# Swapping residues on a nanobody against archease

The starting design was a 113-residue nanobody (VHH) modelled against archease from a Chloroflexota bacterium. All structures and effects on binding here were computed, and none was tested by experiment.

Target sequence: MNDTLAGFEELSHTADLEIKVWGDDLASLFLAAADGLFHLSGIEDYEEGFSAVKETISLDAMDYEGLLILFLEELLYRLTEDYMLFSIEKLSISTAFSLKAKLRGTQIKSYQRDIKAVTYHRLNIRETDHGYEVNIVFDI

Starting nanobody: DVQLQASGGGSVQAGGSLRLSCVASQNISSFRTVGWYRQVPGSQRERVALIVGTDGGYAGSVEGRFTISRDNAKNSIYLQMNNLKPEDSAVYYCRATYGRAYWGQGTQVTVSS

Predicted structure:
Amino acid sequence: MNDTLAGFEELSHTADLEIKVWGDDLASLFLAAADGLFHLSGIEDYEEGFSAVKETISLDAMDYEGLLILFLEELLYRLTEDYMLFSIEKLSISTAFSLKAKLRGTQIKSYQRDIKAVTYHRLNIRETDHGYEVNIVFDI
Amino acid sequence: DVQLQASGGGSVQAGGSLRLSCVASQNISSFRTVGWYRQVPGSQRERVALIVGTDGGYAGSVEGRFTISRDNAKNSIYLQMNNLKPEDSAVYYCRATYGRAYWGQGTQVTVSS
Repeated sequence: MNDTLAGFEELSHTADLEIKVWGDDLASLFLAAADGLFHLSGIEDYEEGFSAVKETISLDAMDYEGLLILFLEELLYRLTEDYMLFSIEKLSISTAFSLKAKLRGTQIKSYQRDIKAVTYHRLNIRETDHGYEVNIVFDI
Repeated sequence: DVQLQASGGGSVQAGGSLRLSCVASQNISSFRTVGWYRQVPGSQRERVALIVGTDGGYAGSVEGRFTISRDNAKNSIYLQMNNLKPEDSAVYYCRATYGRAYWGQGTQVTVSS
């Protein structure tokens, strides 16, 4: 049993990138998933001397799995299209499958791995005795 | 498909000013990110100024001298460049994102000492 309140673990190198993510509540699960995405991307260098930017996002979905996909895709889009790593300053998730996040974006110079998409493959957020877990498969 | 047309470059003496313009082929009010980048031959393209949603940022080398703005009614993005320095010489590219990134063709800025 993992003693950390939230985290991620890379599971496989064979065909797709997959991580197991856990958190003691849904917000911490989503934060750990974001950390896992950035880890898999392999951020190499940051662009120093550019001012950080802030952005607030609001997302709505039909369930928490869909909400997670939308959330991760917003972060992935900004990384791949704008070369900006948006860390999460504040995150709230409602029982109506809505998310609000305050993001802080910093410029990066490069990343090692081009993740093309977050997939629905076997995506299932499950409740555990210590919170929530999910396995996430990424398309590369 | 969105097309961006950059203009306003030219030659100027150090300390001078230029204003770059970038006109989009369609309404830009829904574009999340608009910005200006520059590139010197043999170097990577660098980010100069951005508007992201309602917030904006600048490279430290241009902060206080350059101002990015947008005019949605004219489908235009601007870069006002004041107190220009020789190291500002580059090809300047506008960029906008709406689902994907779109780039202008670039406009040359040359600053003589």

Numbering runs sequentially along each chain, without an antibody scheme. The nanobody's CDR2 lay along a target loop and strand. Its Leu50 and Ala59 rested against target Phe50, its Val52 met target Val53, and its Asp55 hydrogen-bonded to the backbone of target Lys54. Binder Tyr58 and Gly60 paired backbone to backbone with target Ser51 and Gly49, while framework Arg47 reached target Phe50 and Gln107.

CDR1 and CDR3 faced a largely acidic patch. Binder Thr33 hydrogen-bonded to target Asp82, with which binder Arg95 formed a salt bridge. Binder Arg32 paired with target Glu55, close to the like charge of target Arg78.

## V52Y and Y98G

The mutant with V52Y in CDR2 and Y98G in CDR3 came out far ahead of the start in the prediction and became the running best. Where valine had met only target Val53, Tyr52 also lay against target Glu55, Met84 and Phe86 and hydrogen-bonded to Glu55 and Arg78. A ring with a polar tip plausibly suited this mix of greasy and charged residues. Binder position 98 made only glancing contact before and after.

The pose shifted, bringing framework Tyr37 onto target Tyr46 and Gln107, although binder Gly60 lost its backbone bond and binder Glu46 neared the like charge of target Glu48. Neither swap could be credited alone.

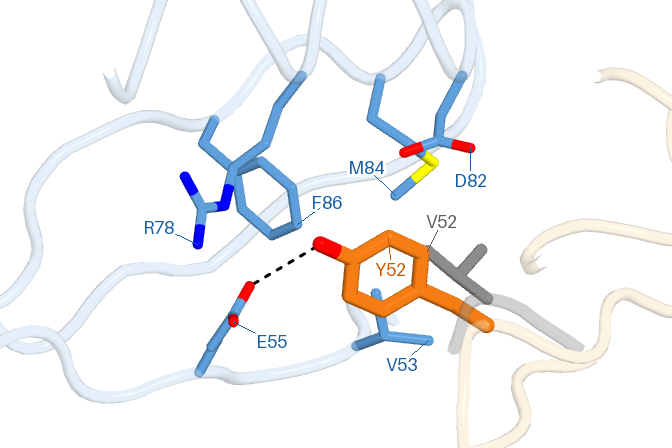
V52Y among target Val53, Glu55, Arg78, Met84 and Phe86, with the old binder overlaid on the new pose, the old side chain gray, the new orange and the target blue. Only one of the repeated predictions is pictured each time, with dashes for its possible hydrogen bonds; the description keeps to bonds found in a majority of the models.

## T33E and G56N

Together, T33E in CDR1 and G56N in CDR2 were expected to hurt greatly. Binder Thr33 had hydrogen-bonded to target Asp82, while Gly56 had only grazed target Val53. The mutant had no reliable pose, so repulsion between the new glutamate and that aspartate remained an inference.

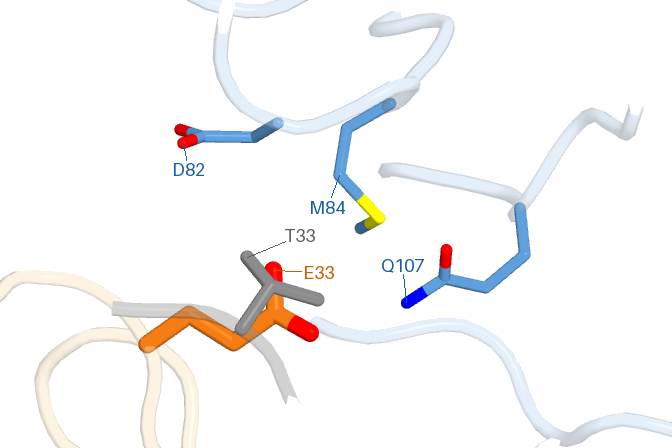
T33E beside target Asp82, Met84 and Gln107.

## T33S, D55V and R95L

Spread across all three CDRs, T33S, D55V and R95L left the design far behind in the prediction. No dependable complex emerged. Serine kept a hydroxyl, but the nonpolar replacements could not supply the hydrogen bonds from binder Asp55 to target Lys54 or from binder Arg95 to target Gln107.

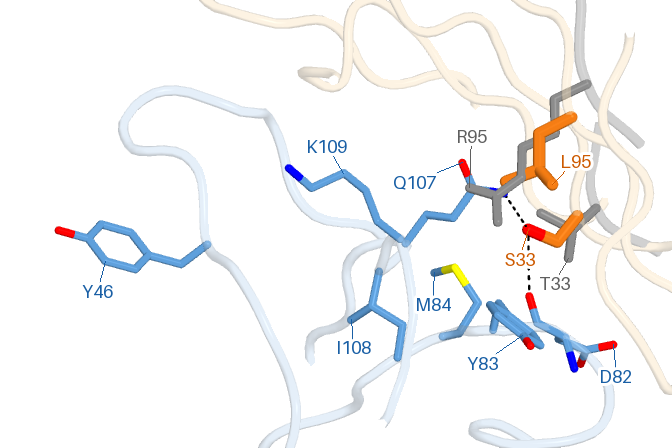
T33S and R95L near target Tyr46, Asp82 and Gln107.

## Y58M and G98Y

The prediction put Y58M in CDR2 with G98Y in CDR3 far behind. Binder Tyr58 had held target Ser51 through its backbone, which methionine could also do, and Gly98 had merely brushed target Glu81. Those contacts did not explain why the mutant lacked a convincing pose.

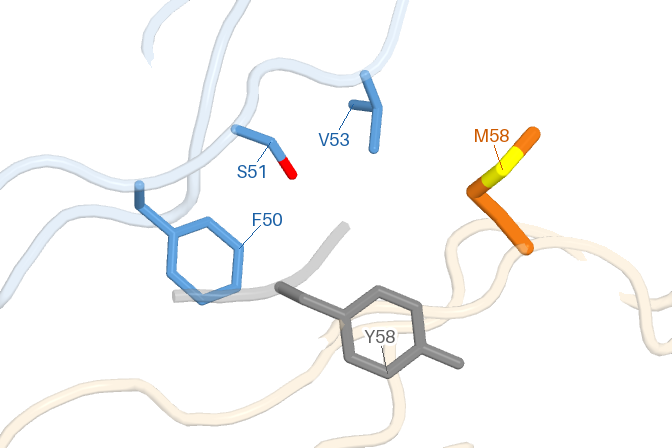
Y58M overlaid on the earlier pose, by target Phe50, Ser51 and Val53.

## Y52M

On its own, Y52M was expected to hurt badly. The binder could no longer be placed with confidence. Methionine kept hydrophobic bulk but lacked the flat ring and the hydroxyl that had served target Glu55 and Arg78, suggesting that greasiness alone was insufficient here.

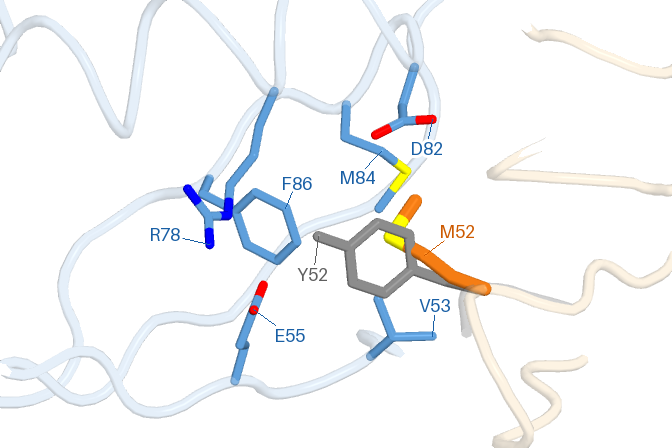
Y52M on the earlier pose, among target Glu55, Arg78, Met84 and Phe86.

## Y52A

The Y52A mutant came out far behind in the prediction. Its placement was uncertain, and a methyl group could hardly span target Val53, Met84 and Phe86 or replace the hydrogen bonds. Both single swaps at this position pointed to a dependence on the tyrosine.

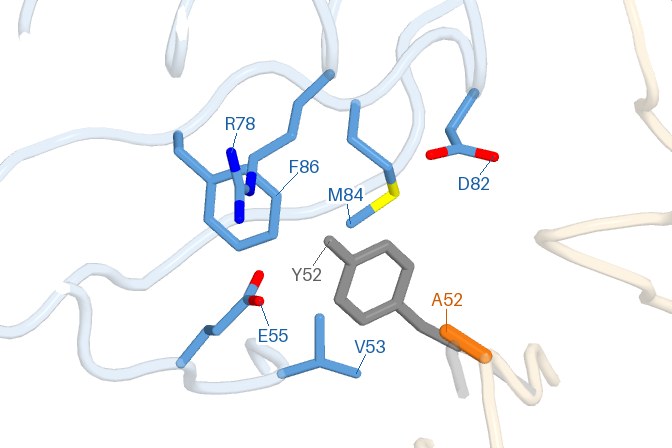
Y52A on the earlier pose, facing target Val53, Glu55, Met84 and Phe86.

## R100G

The CDR3 swap R100G was expected to hurt severely. Binder Arg100 had only skimmed target Tyr83, so direct contact did not account for the loss of a credible pose. Glycine may have loosened the loop, or the positive charge may have mattered near an acidic surface.

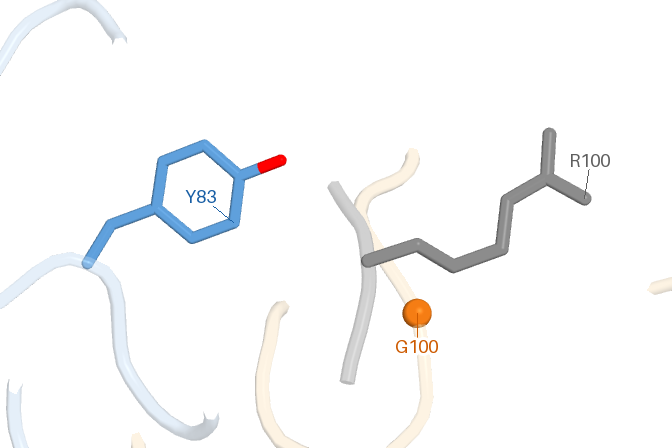
R100G overlaid on the earlier pose, next to target Tyr83.

## T33I, Y52F and G98D

Combining T33I, Y52F and G98D put the mutant far behind in the prediction. It gave no trustworthy pose. The binder lost the hydroxyls that had bonded to target Asp82, Glu55 and Arg78, and gained an acid where it had approached target Glu81. Any of these changes could have contributed.

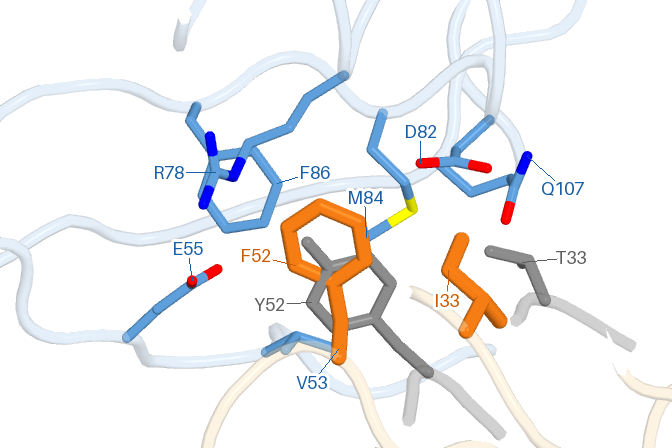
Y52F and T33I with target Glu55, Arg78, Asp82 and Gln107.

## R32N, D55E and T97R

With R32N, D55E and T97R, one in each CDR, the design fell far behind in the prediction. In the running best, Arg32 formed a salt bridge with target Asp82, and Thr97 sat against that aspartate while bonding to target Gln107. Asparagine removed the charge, arginine may have crowded the threonine's site, and glutamate may have overreached the backbone of target Lys54. No firm pose was available to check these ideas.

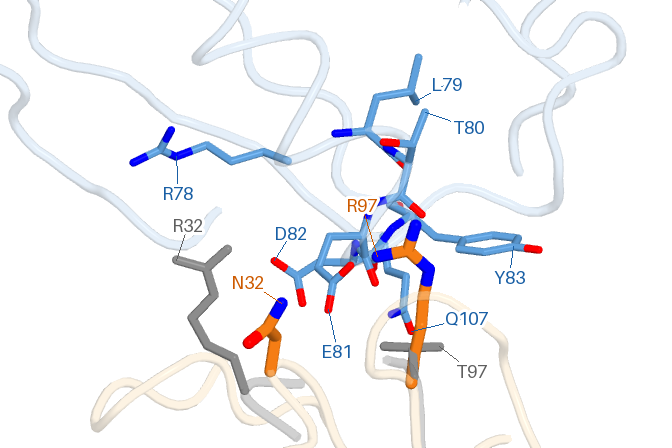
T97R and R32N on the earlier pose, around target Arg78, Asp82 and Gln107.

## T33N and L50N

The pair T33N and L50N was expected to hurt considerably. In CDR2, Leu50 had nestled against target Phe50, Met84 and Gln107, a mostly hydrophobic patch that probably suited asparagine poorly. The new complex was ill defined, and the change opposite target Asp82 may also have mattered.

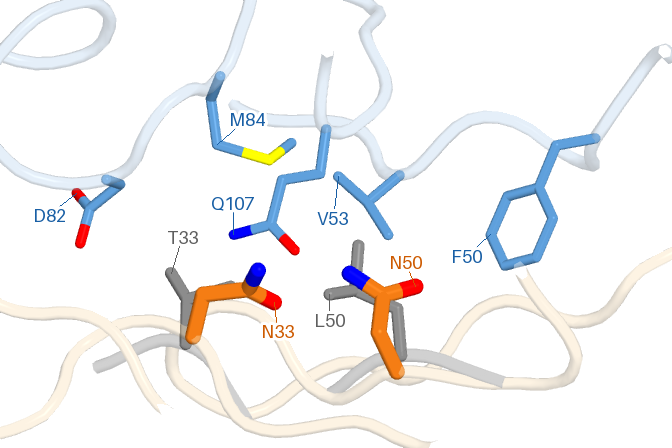
L50N and T33N on the earlier pose, near target Phe50, Asp82 and Met84.

## G57S, Y58S and R100S

The serine swaps G57S, Y58S and R100S came out far behind in the prediction. Binder Gly57 and Arg100 had made only light contact, and Tyr58 had bonded through its backbone. The contacts thus said little about why the pose became unreliable, though altered loop shapes were one possibility.

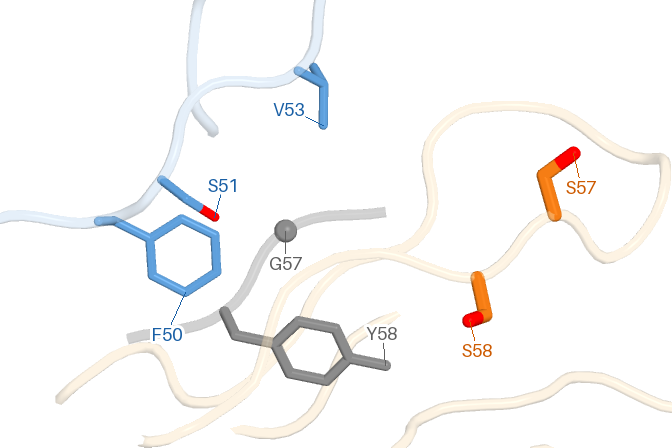
G57S and Y58S on the earlier pose, along target Phe50, Ser51 and Val53.

## R32D, T97Y and G99Y

Introducing R32D, T97Y and G99Y was expected to hurt greatly. The model settled on no clear pose. An acid replaced the salt-bridge partner of target Asp82, inviting repulsion. The large rings may also have crowded CDR3 where Thr97 had met target Asp82 and Gly99 had paired with the backbone of target Glu81.

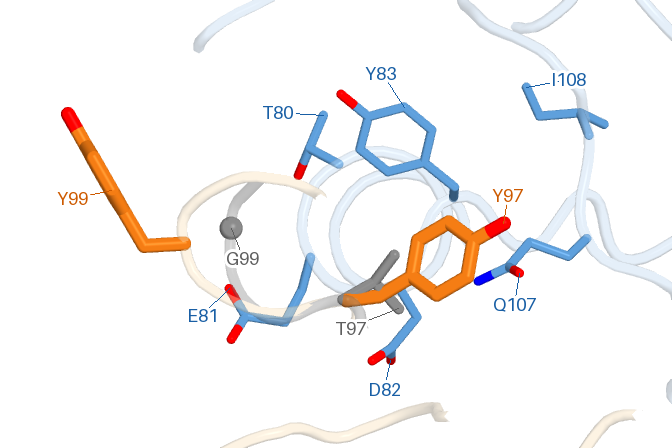
T97Y and G99Y on the earlier pose, beside target Glu81, Asp82 and Tyr83.

## R32N and R95F

The mutant carrying R32N and R95F landed far behind in the prediction. Binder Arg32 had paired with target Asp82, and Arg95 had bonded to target Gln107. Removing both positive charges near an acidic patch might explain the uncertain placement, but their roles could not be separated.

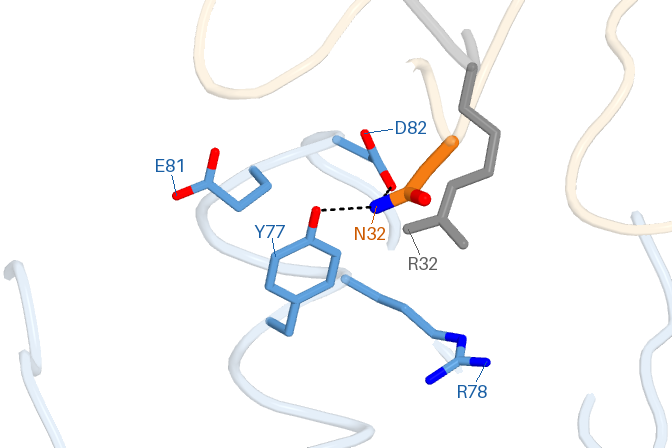
R32N near target Tyr77, Arg78, Glu81 and Asp82.

## D55Y

The lone CDR2 swap D55Y was expected to hurt badly. Binder Asp55 had leaned on target Val53 and hydrogen-bonded to the backbone of Lys54. Tyrosine gave no dependable pose, suggesting that a short hydrogen-bond acceptor fitted this strand better than a bulky ring.

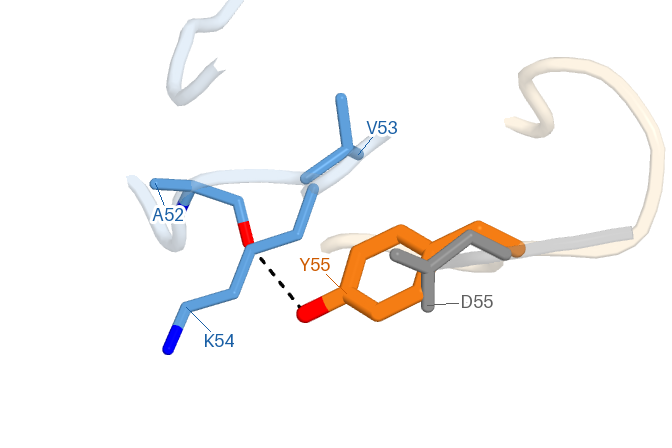
D55Y alongside target Ala52, Val53 and Lys54.

## D55E, Y58W and G98A

In the prediction, D55E, Y58W and G98A together came out far behind. Each enlarged a binder residue, respectively beside target Lys54, Ser51 and Glu81. The extra bulk may have disturbed close approaches to the target's backbone, but the complex was too uncertain to tell.

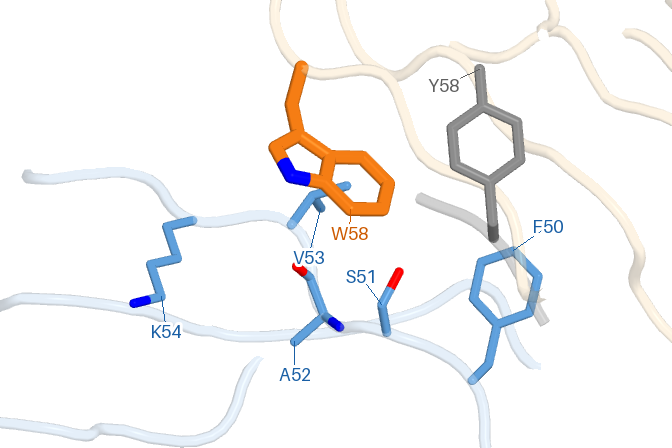
Y58W on the earlier pose, by target Phe50, Ser51 and Lys54.

## G56Y

The CDR2 swap G56Y was expected to help, and this mutant became the running best. Binder Gly56 had grazed target Val53, and the tyrosine only brushed that residue and target Ser51. The new hydrogen bonds appeared in CDR3, from Arg95 to the backbone of target Ile108 and Lys109, and from Thr97 to the backbone of target Asp82. The benefit may therefore have been indirect, through a small change in how the binder sat.

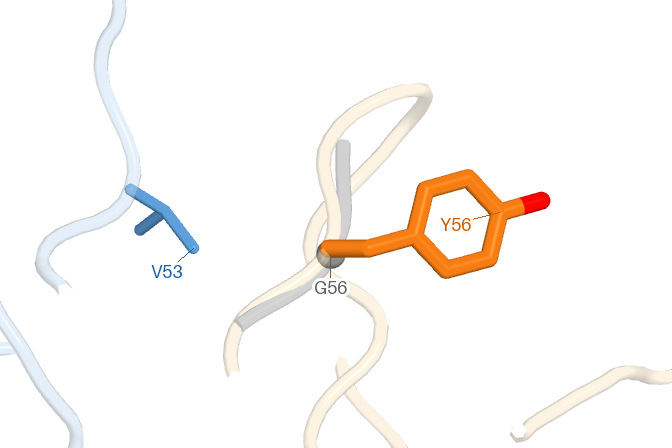
G56Y next to target Val53.

## A59Q

Added to the new running best, A59Q fell far behind in the prediction. At the end of CDR2, Ala59 had rested against target Phe50. The mutant had no convincing pose, perhaps because a longer, polar side chain could not fit where a methyl group had met the ring.

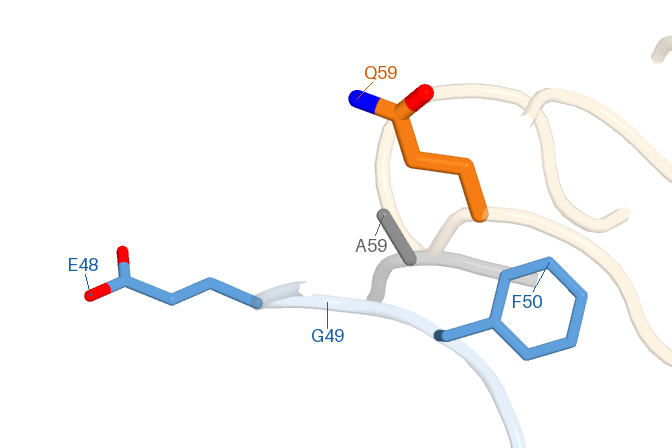
A59Q beside target Glu48, Gly49 and Phe50.

## T33V, G98R and A101P

The mutant with T33V, G98R and A101P came out ahead in the prediction and became the running best. Binder Val33 gave up threonine's hydrogen bond but stayed against target Asp82 and also met Gln107. Binder Gly98 had by then formed a backbone bond with target Glu81, which Arg98 only skimmed. Binder Pro101 lay against target Tyr83, as alanine had. Target Asp82 also lost its packing with binder Tyr52 and its backbone bond to binder Thr97.

The contacts did not readily explain the gain. Valine's packing, arginine's charge near an acidic helix or proline's stiffening of CDR3 could each have contributed.

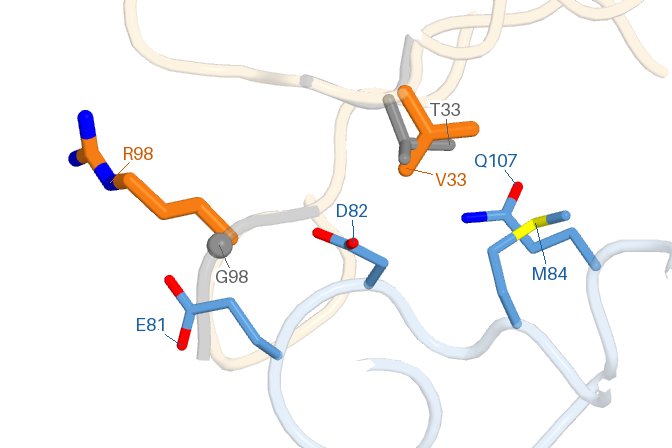
T33V and G98R with target Glu81, Asp82, Met84 and Gln107.

## The final design

That last mutant was the best overall. It carried T33V, V52Y, G56Y, Y98R (by way of glycine) and A101P, came out far ahead of the start in the prediction, and had a confidently modelled interface.

Final nanobody: DVQLQASGGGSVQAGGSLRLSCVASQNISSFRVVGWYRQVPGSQRERVALIYGTDYGYAGSVEGRFTISRDNAKNSIYLQMNNLKPEDSAVYYCRATRGRPYWGQGTQVTVSS

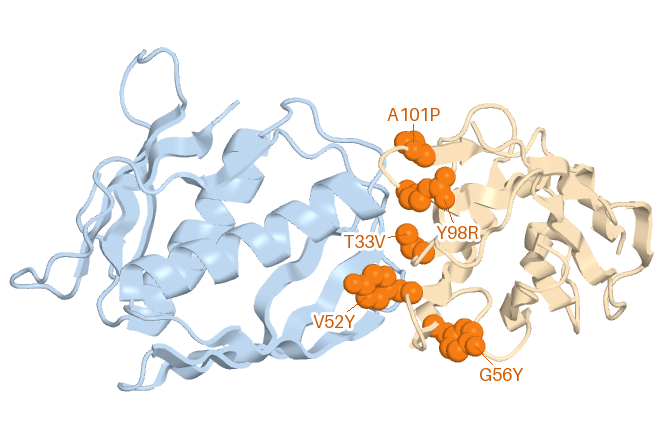
The final complex, with the target pale blue, the binder pale orange and side chains that differ from the start as orange spheres.

## What this target wanted from a binder

The predictions favored tyrosine at binder position 52, packing against target Val53, Met84 and Phe86 while bonding to Glu55 and Arg78. Single swaps also supported a short acceptor at Asp55, a small side chain at Ala59, and Tyr56 and Arg100 over glycine despite their scant contact. In the final model, binder Leu50 covered target Phe50, and binder Tyr58 and Gly60 paired with the target's backbone.

Around the acidic helix and target Gln107, the favored design had Arg32 and Arg95, compact Val33 and Thr97, a backbone bond from Gly99, and Pro101 against target Tyr83. These positions were only changed in combination, so their individual needs were less certain. Framework Tyr37, Gln44 and Arg47 added contacts but were never varied.

The predictions argued against methionine or alanine at binder position 52, a ring at 55, glutamine at 59 and glycine at 100. More tentatively, they disfavored a polar replacement for binder Leu50, bulk at 97 or 99, and new acids facing target Glu81 and Asp82.